Q: The target is antibiotic biosynthesis monooxygenase from Acidobacteriaceae, possibly just one domain of it: MITRLWQGYTSPENADAYESFIRTEVFPKLREVRGFLGGKLLRRNLFQEVEFVAVTHFDSLESVRAAAGEEFGYIIIPEAGRSLLTRYDQRVAIYEVVVTEESSS

The starting minibinder is: SRQFYRFLDEVSAAYGMNPQFLKDMVRMAKAGIPFTPQDREDIRQALAYAEEYAREHPEFRGDFEELRRIFQ

Backbone model:
């Protein structure tokens, strides 16, 4: 199981538009990817910015490569999203999931 | 109050702050949630800006005192 983690930042004015872009344009397309297991978009208000963290889960590295291409360690952001970001990590952190703890309730 | 939250918005606009940052910090303080060292440093800067704004806009002096009390 593979987890991708990425960080980006918007102005306060662009934060809602960026969240909407992810919800309506990015995650729906990811749901169609074979081996996609789900994802989260996190946000936090900073002093002058809004921080976003994207966390996405895949069943294998092959599924990540199929979704993100051969250079899957680098982020590809459509212009509609990129124009909303003040700064972002050009790299995507790729993790192997080695321990999972689930609540029984 | 409406005037208190208007004060937060006006300070944020005047000093290029994220207005939701101040509102989040006020909410956390009232809930008794401890601040990180970074949040404390940012709050100190925000209080300095709010003090300066209230000096130039006397109608907000009470709102600044309330903000200071919330963060003490």
């Amino acid at each position: 199981m593979i987890t991708r983690l990425w960080q980006g930042y918007t102005s306060p004015e662009n934060a809602d538009a960026y969240e909407s872009f992810i919800r309506t344009e990015v995650f729906p397309k990811l749901r169609e990817v074979r081996g996609f297991l789900g994802g989260k978009l996190l946000r936090r208000n900073l002093f002058q910015e809004v921080e976003f963290v994207a966390v996405t889960h895949f069943d294998s590295l092959e599924s990540v490569r199929a979704a993100a291409g051969e250079e899957f360690g680098y982020i590809i952001i459509p212009e509609a999203g990129r124009s909303l970001l003040t700064r972002y990590d050009q790299r995507v952190a790729i993790y192997e999931v080695v321990v999972t703890e689930e609540s029984s309730s | 109050s409406r005037q208190f939250y208007r004060f937060l918005d006006e300070v944020s606009a005047a000093y290029g702050m994220n207005p939701q940052f101040l509102k989040d910090m006020v909410r956390m303080a009232k809930a008794g949630i401890p601040f990180t060292p970074q949040d404390r440093e940012d709050i100190r800067q925000a209080l300095a800006y709010a003090e300066e704004y209230a000096r130039e806009h006397p109608e907000f002096r009470g709102d600044f005192e309330e903000l200071r009390r919330i963060f003490q």

A: Every structure here is computed, and every effect on binding is judged from how the modelled interface scores, not from measurement.

Q: What does N18R do, in the loop between the binder's first two helices?

A: It is predicted to impair binding severely. In the starting design, binder Asn18 rests against target Pro12 and Gln48 and hydrogen-bonds to Asn45 and to the backbone of Leu46 and Glu49. Its own backbone also pairs with that of target Phe47. With arginine, the binder has no reliable placement. A short amide can both donate and accept hydrogen bonds close to the main chain, which the long, charged arginine probably cannot reproduce.

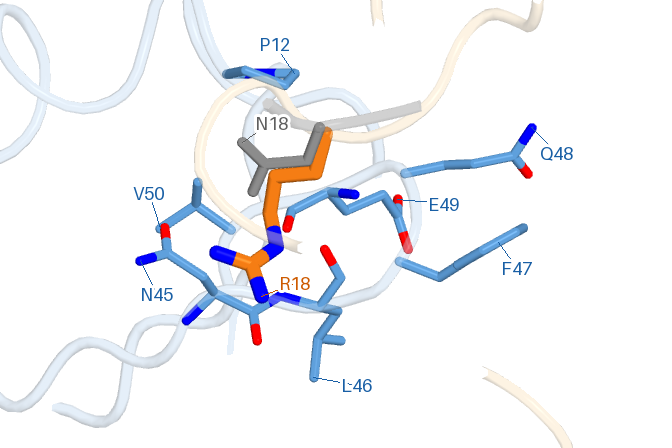
N18R laid onto the earlier design's pose, with the old side chain gray, the new one orange, and target Pro12 and Asn45 through Val50 blue. Throughout, dashed lines are the polar contacts of just the one model drawn; the text follows the consensus of the predictions, so the two can differ.

Q: What about D24Y, in the second helix?

A: This variant ranks lower than the running best, which is the starting design. Binder Asp24 hydrogen-bonds to target Asn45, and with tyrosine the docking becomes uncertain. A bulky ring is probably a poor substitute for a small carboxylate that can accept a bond from the target's amide.

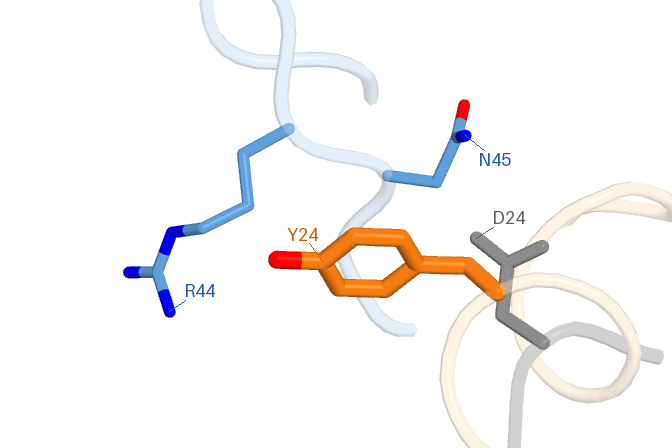
D24Y beside target Arg44 and Asn45.

Q: How does N18V+D42K fare?

A: The modelled interface deteriorates sharply, and no dependable arrangement emerges. Valine has no polar group to maintain the side-chain hydrogen bonds of binder Asn18. Lysine reverses the charge of Asp42, which lies against target Phe47 from the binder's third helix. Either edit could be responsible.

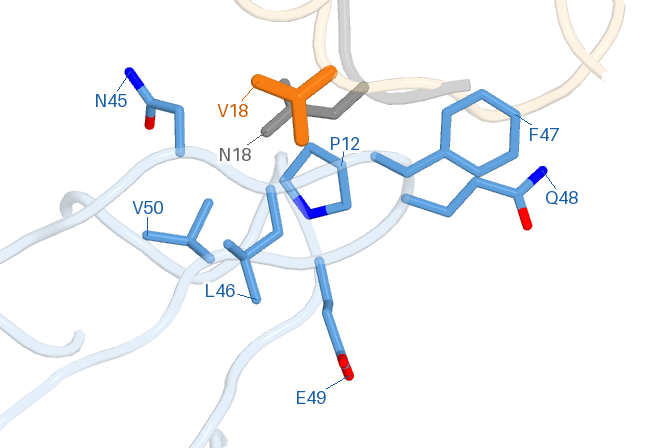
The N18V edit among target Pro12 and Asn45 through Val50.

Q: And Y15D+D42E?

A: That is expected to be a much weaker binder. Binder Tyr15, in the first helix, only grazes target Gln48, while Asp42 meets target Phe47. The variant cannot be placed with confidence. Swapping an aromatic ring for a charge might disturb the binder's own packing, and glutamate might fit less well beside Phe47, but this pair does not separate the two.

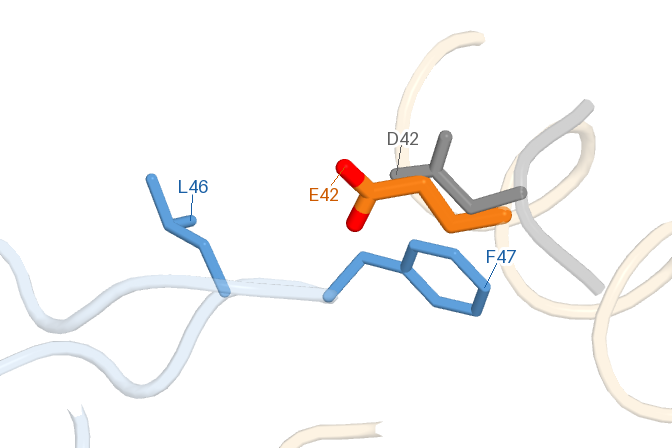
The D42E edit near target Leu46 and Phe47.

Q: What happens with F21I, in the second helix?

A: It ranks far lower. Binder Phe21 nestles against target Leu46 and Phe47, the hydrophobic residues of this loop, and isoleucine leaves the complex poorly defined. Although also nonpolar, it branches near the backbone and lacks a flat face, so it probably cannot cover the same surface.

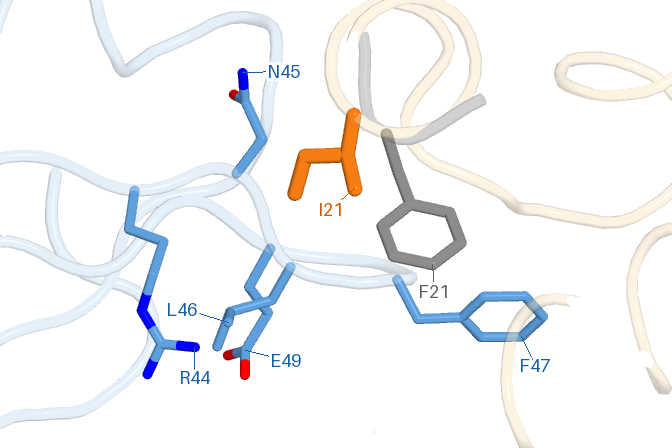
F21I laid onto the earlier design's pose, with target Arg44 through Phe47 and Glu49.

Q: How about M17I+F21M?

A: By the score it is far inferior, with no trustworthy binding geometry. Binder Met17, in the loop, and Phe21 both contact target Phe47 in the running best. Both positions stay hydrophobic, but one gains a branch and the other trades its ring for a flexible chain. Shape seems to matter, though this variant alone cannot say where.

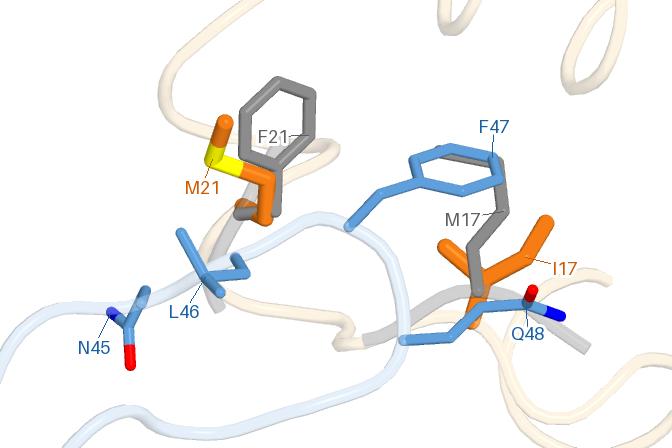
M17I+F21M with target Asn45, Leu46, Phe47 and Gln48.

Q: What is the result of N18I?

A: Binding is predicted to suffer greatly, and the model finds no convincing docking. Isoleucine is near asparagine in size, but its side chain cannot hydrogen-bond to target Asn45 or the neighbouring backbone. It would probably leave those polar groups covered and without a partner.

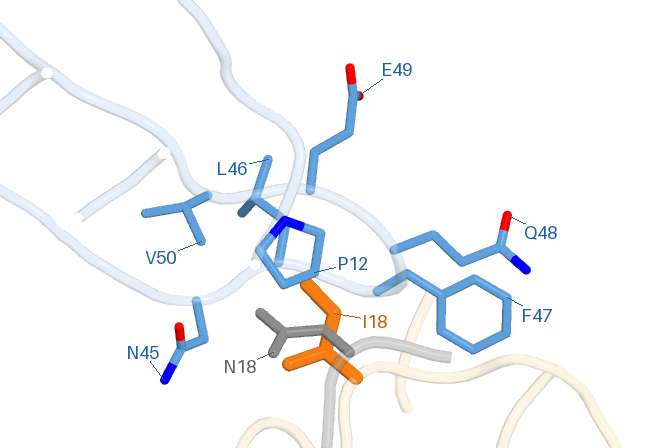
N18I among target Pro12 and Asn45 through Val50.

Q: What does Q20N do, early in the second helix?

A: The ranking is essentially unchanged. Binder Gln20 leans on target Asn45, and the shorter asparagine does the same, while binder Pro19 picks up a contact with target Pro12. The exact length of this amide appears to matter little. The starting design remains the running best.

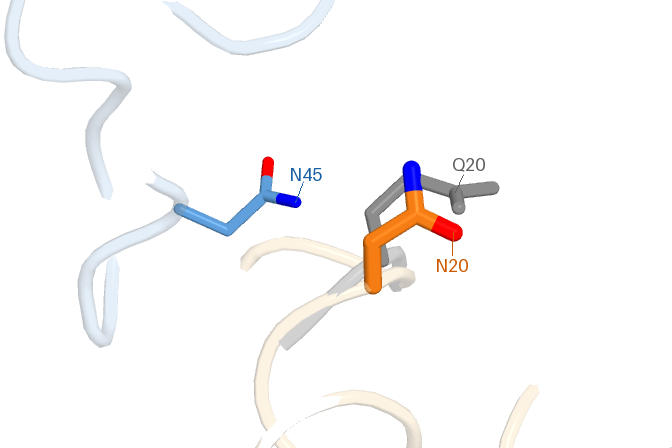
Q20N next to target Asn45.

Q: And M17K+Q20L?

A: This variant is predicted to impair binding badly, and its position on the target is unresolved. Lysine brings a charge to where binder Met17 touches target Phe47, and leucine puts a nonpolar group where Gln20 meets the polar target Asn45. Both are plausible mismatches, and neither is isolated.

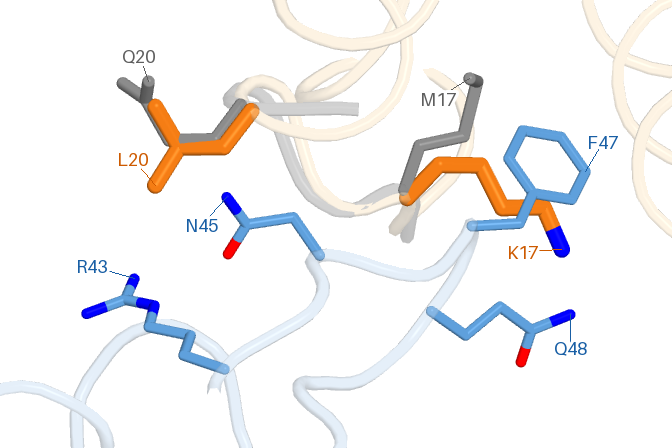
M17K+Q20L with target Arg43, Asn45, Phe47 and Gln48.

Q: What comes of Q20G?

A: The modelled interface improves, and this becomes the running best. Glycine gives up most of the contact that binder Gln20 made with target Asn45, but binder Asn18 now sits snugly against that residue as well as hydrogen-bonding to it. Glycine usually costs helix stability, yet removing the side chain here may let the binder's loop settle more closely.

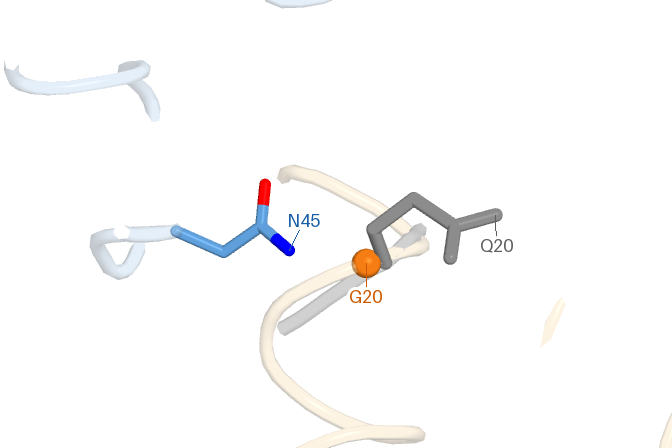
Q20G next to target Asn45.

Q: With Gly20 in place, how does N18H do?

A: It falls far below the running best. The close fit and hydrogen bonds of binder Asn18 along the target loop give way to an uncertain complex. Histidine can donate and accept hydrogen bonds, but its ring is larger and presents them differently. Taken with arginine and isoleucine, this suggests that the site needs both the size and the polar geometry of asparagine.

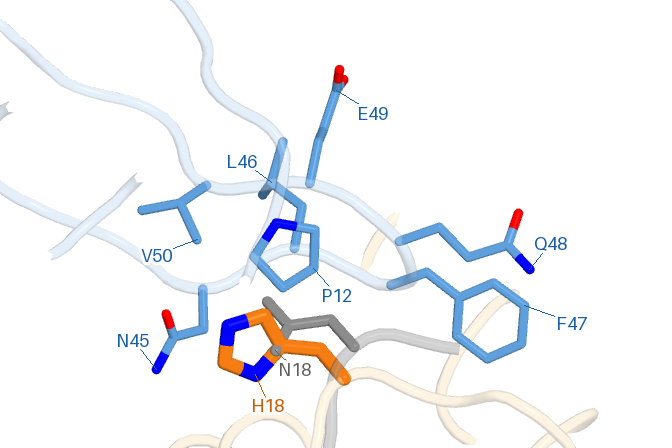
N18H among target Pro12 and Asn45 through Val50.

Q: What about F21L?

A: A much weaker binder is expected. Leucine lacks the near-backbone branch of isoleucine, yet it too yields no reliable pose in place of binder Phe21's contacts with target Leu46 and Phe47. That points toward the missing ring as the shared problem.

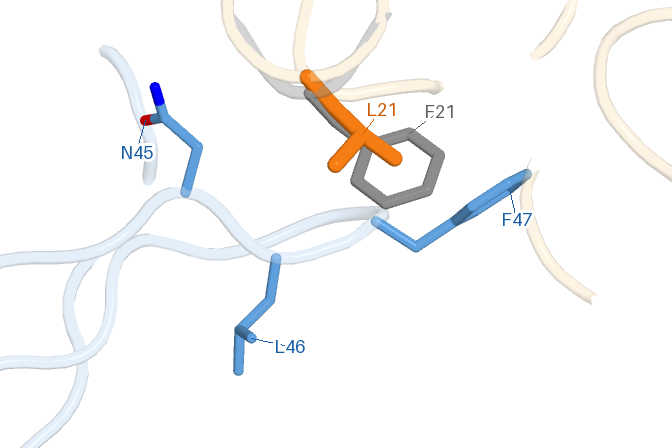
F21L facing target Asn45, Leu46 and Phe47.

Q: And F21A?

A: The score marks it as greatly inferior, again without a credible docking. A methyl group offers little of the surface that binder Phe21 presents to target Leu46 and Phe47. Every replacement tried here removes the aromatic ring and ranks far lower, so the ring is probably an anchor.

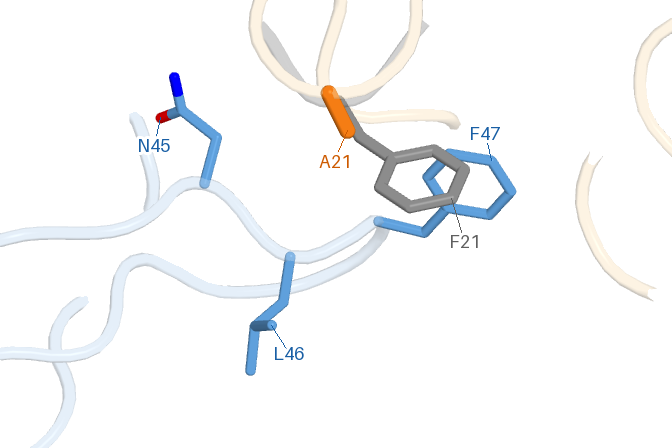
F21A facing target Asn45, Leu46 and Phe47.

Q: How does D24A turn out?

A: The modelled interface deteriorates considerably. Binder Asp24 both touches and hydrogen-bonds to target Asn45, whereas alanine makes no lasting contact. Binder Asn18 also loses its close packing with Asn45. Since both a small and a large replacement rank lower, the carboxylate's hydrogen bond is likely what matters.

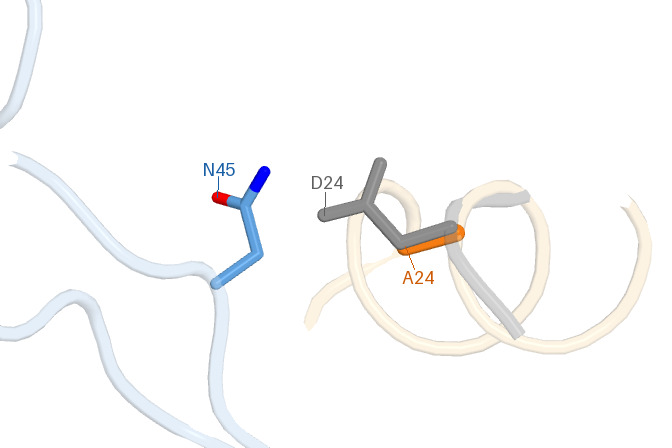
D24A near target Asn45.

Q: What does D42E do on its own?

A: It ranks lower than the running best. Glutamate keeps the charge and still lies against target Phe47, as binder Asp42 does, so the contacts do not explain the drop. The edit may have contributed to the result of Y15D+D42E, although that variant had a different background.

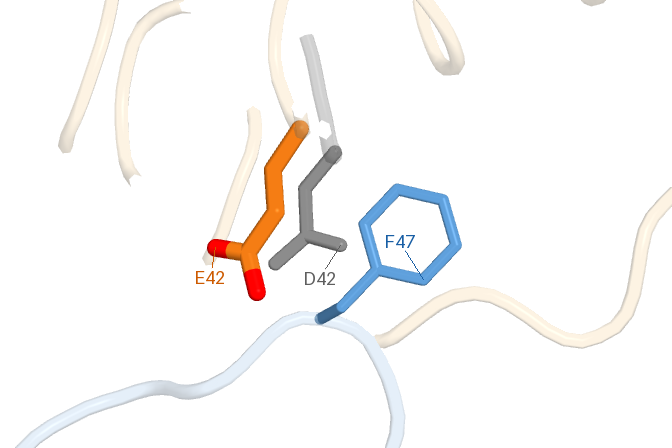
D42E beside target Phe47.

Q: What about A46Q, in the third helix?

A: It is predicted to impair binding heavily. Binder Ala46 just brushes target Phe47, and with glutamine no pose is well supported. A longer, polar side chain may intrude on the space that the target's ring occupies. A light contact does not necessarily mean there is room to spare.

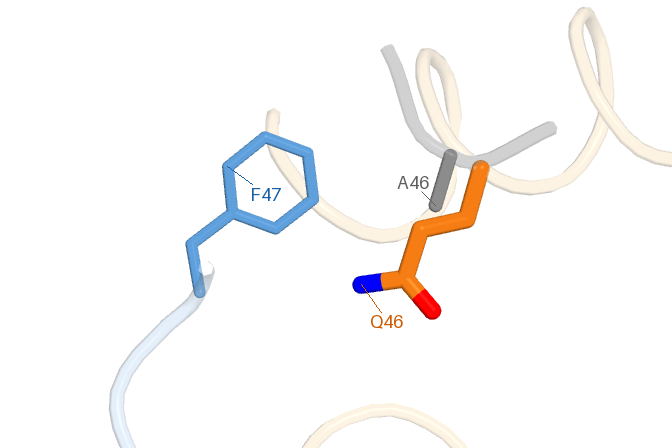
A46Q beside target Phe47.

Q: How does M25R+V26I fare, in the second helix?

A: It is superior by the score and becomes the running best. Neither binder Met25 nor Val26 has a consistent target contact. Arg25 now hydrogen-bonds to the backbone of target Asn45, despite coming near the like charge of target Arg44, while Ile26 stays out of the interface. Binder Pro19 also meets target Pro12, and binder Tyr49 regains a contact with target Phe47 seen in the starting design. The new hydrogen bond is a plausible contributor, but the gain belongs to the pair.

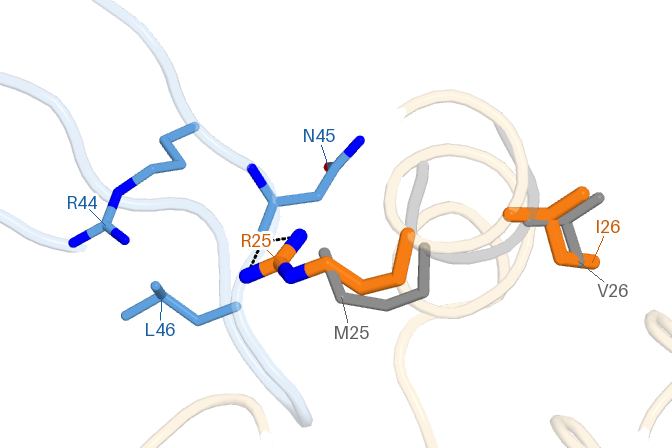
M25R+V26I with target Arg44, Asn45 and Leu46.

Q: What happens with M17I alone?

A: The variant ranks about level with the running best, and the edit is not kept. Isoleucine lies against target Phe47 just as binder Met17 does, so either hydrophobic shape seems acceptable. This hints that F21M was the costly part of M17I+F21M, though the background has since changed.

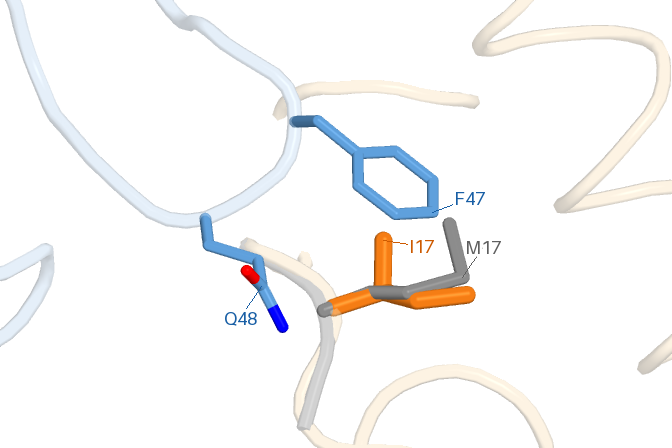
M17I with target Phe47 and Gln48.

Q: And M28E, further along the second helix?

A: It is predicted to improve binding and becomes the running best. Binder Met28 has no persistent contact with the target, whereas Glu28 forms a salt bridge with target Arg44. The negative charge may also ease the repulsion between that arginine and binder Arg25, about a helical turn away.

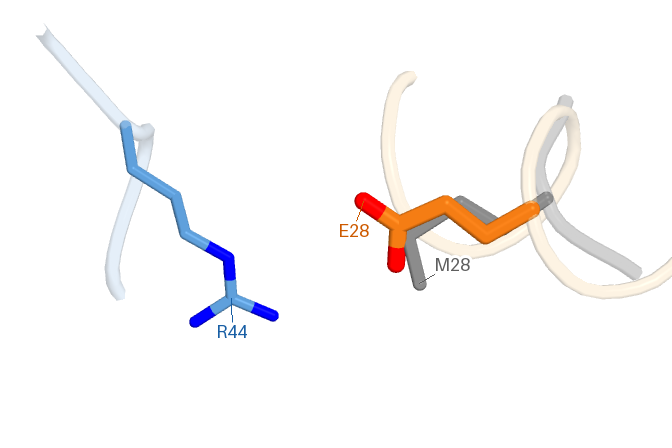
M28E facing target Arg44.

Q: Which design is best overall?

A: The one carrying Q20G+M25R+V26I+M28E, which ranks far above the start and has a confidently predicted interface. In that model, binder Asp39 also forms a salt bridge with target Arg44. Its sequence is: SRQFYRFLDEVSAAYGMNPGFLKDRIREAKAGIPFTPQDREDIRQALAYAEEYAREHPEFRGDFEELRRIFQ

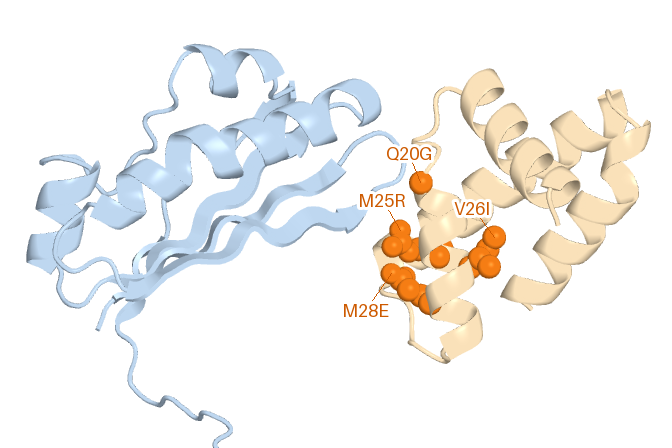
The whole final complex, with the target pale blue, the binder pale orange, and side chains that differ from the start as orange spheres.

Q: What does this target want from a binder?

A: The predictions favor a binder that grips the target's stretch from Arg44 to Glu49. On the polar side, they favor asparagine at binder position 18, bonding to target Asn45 and the loop backbone, and aspartate at 24, also bonding to Asn45. Binder Gly16 adds a backbone hydrogen bond to target Gln48.

On the hydrophobic side, they favor phenylalanine at 21 against target Leu46 and Phe47, and methionine or isoleucine at 17. The binder's Asp42, Gln45 and Tyr49 complete the surroundings of Phe47, with a small alanine at 46.

At the edges, the models prefer glycine at 20 and glutamate at 28, which joins binder Asp39 in pairing with target Arg44. Arg25, reaching the target's backbone, is supported only together with Ile26. The predictions argue against replacing Asn18 or Asp24, removing the ring at 21, or lengthening the side chains at 42 and 46.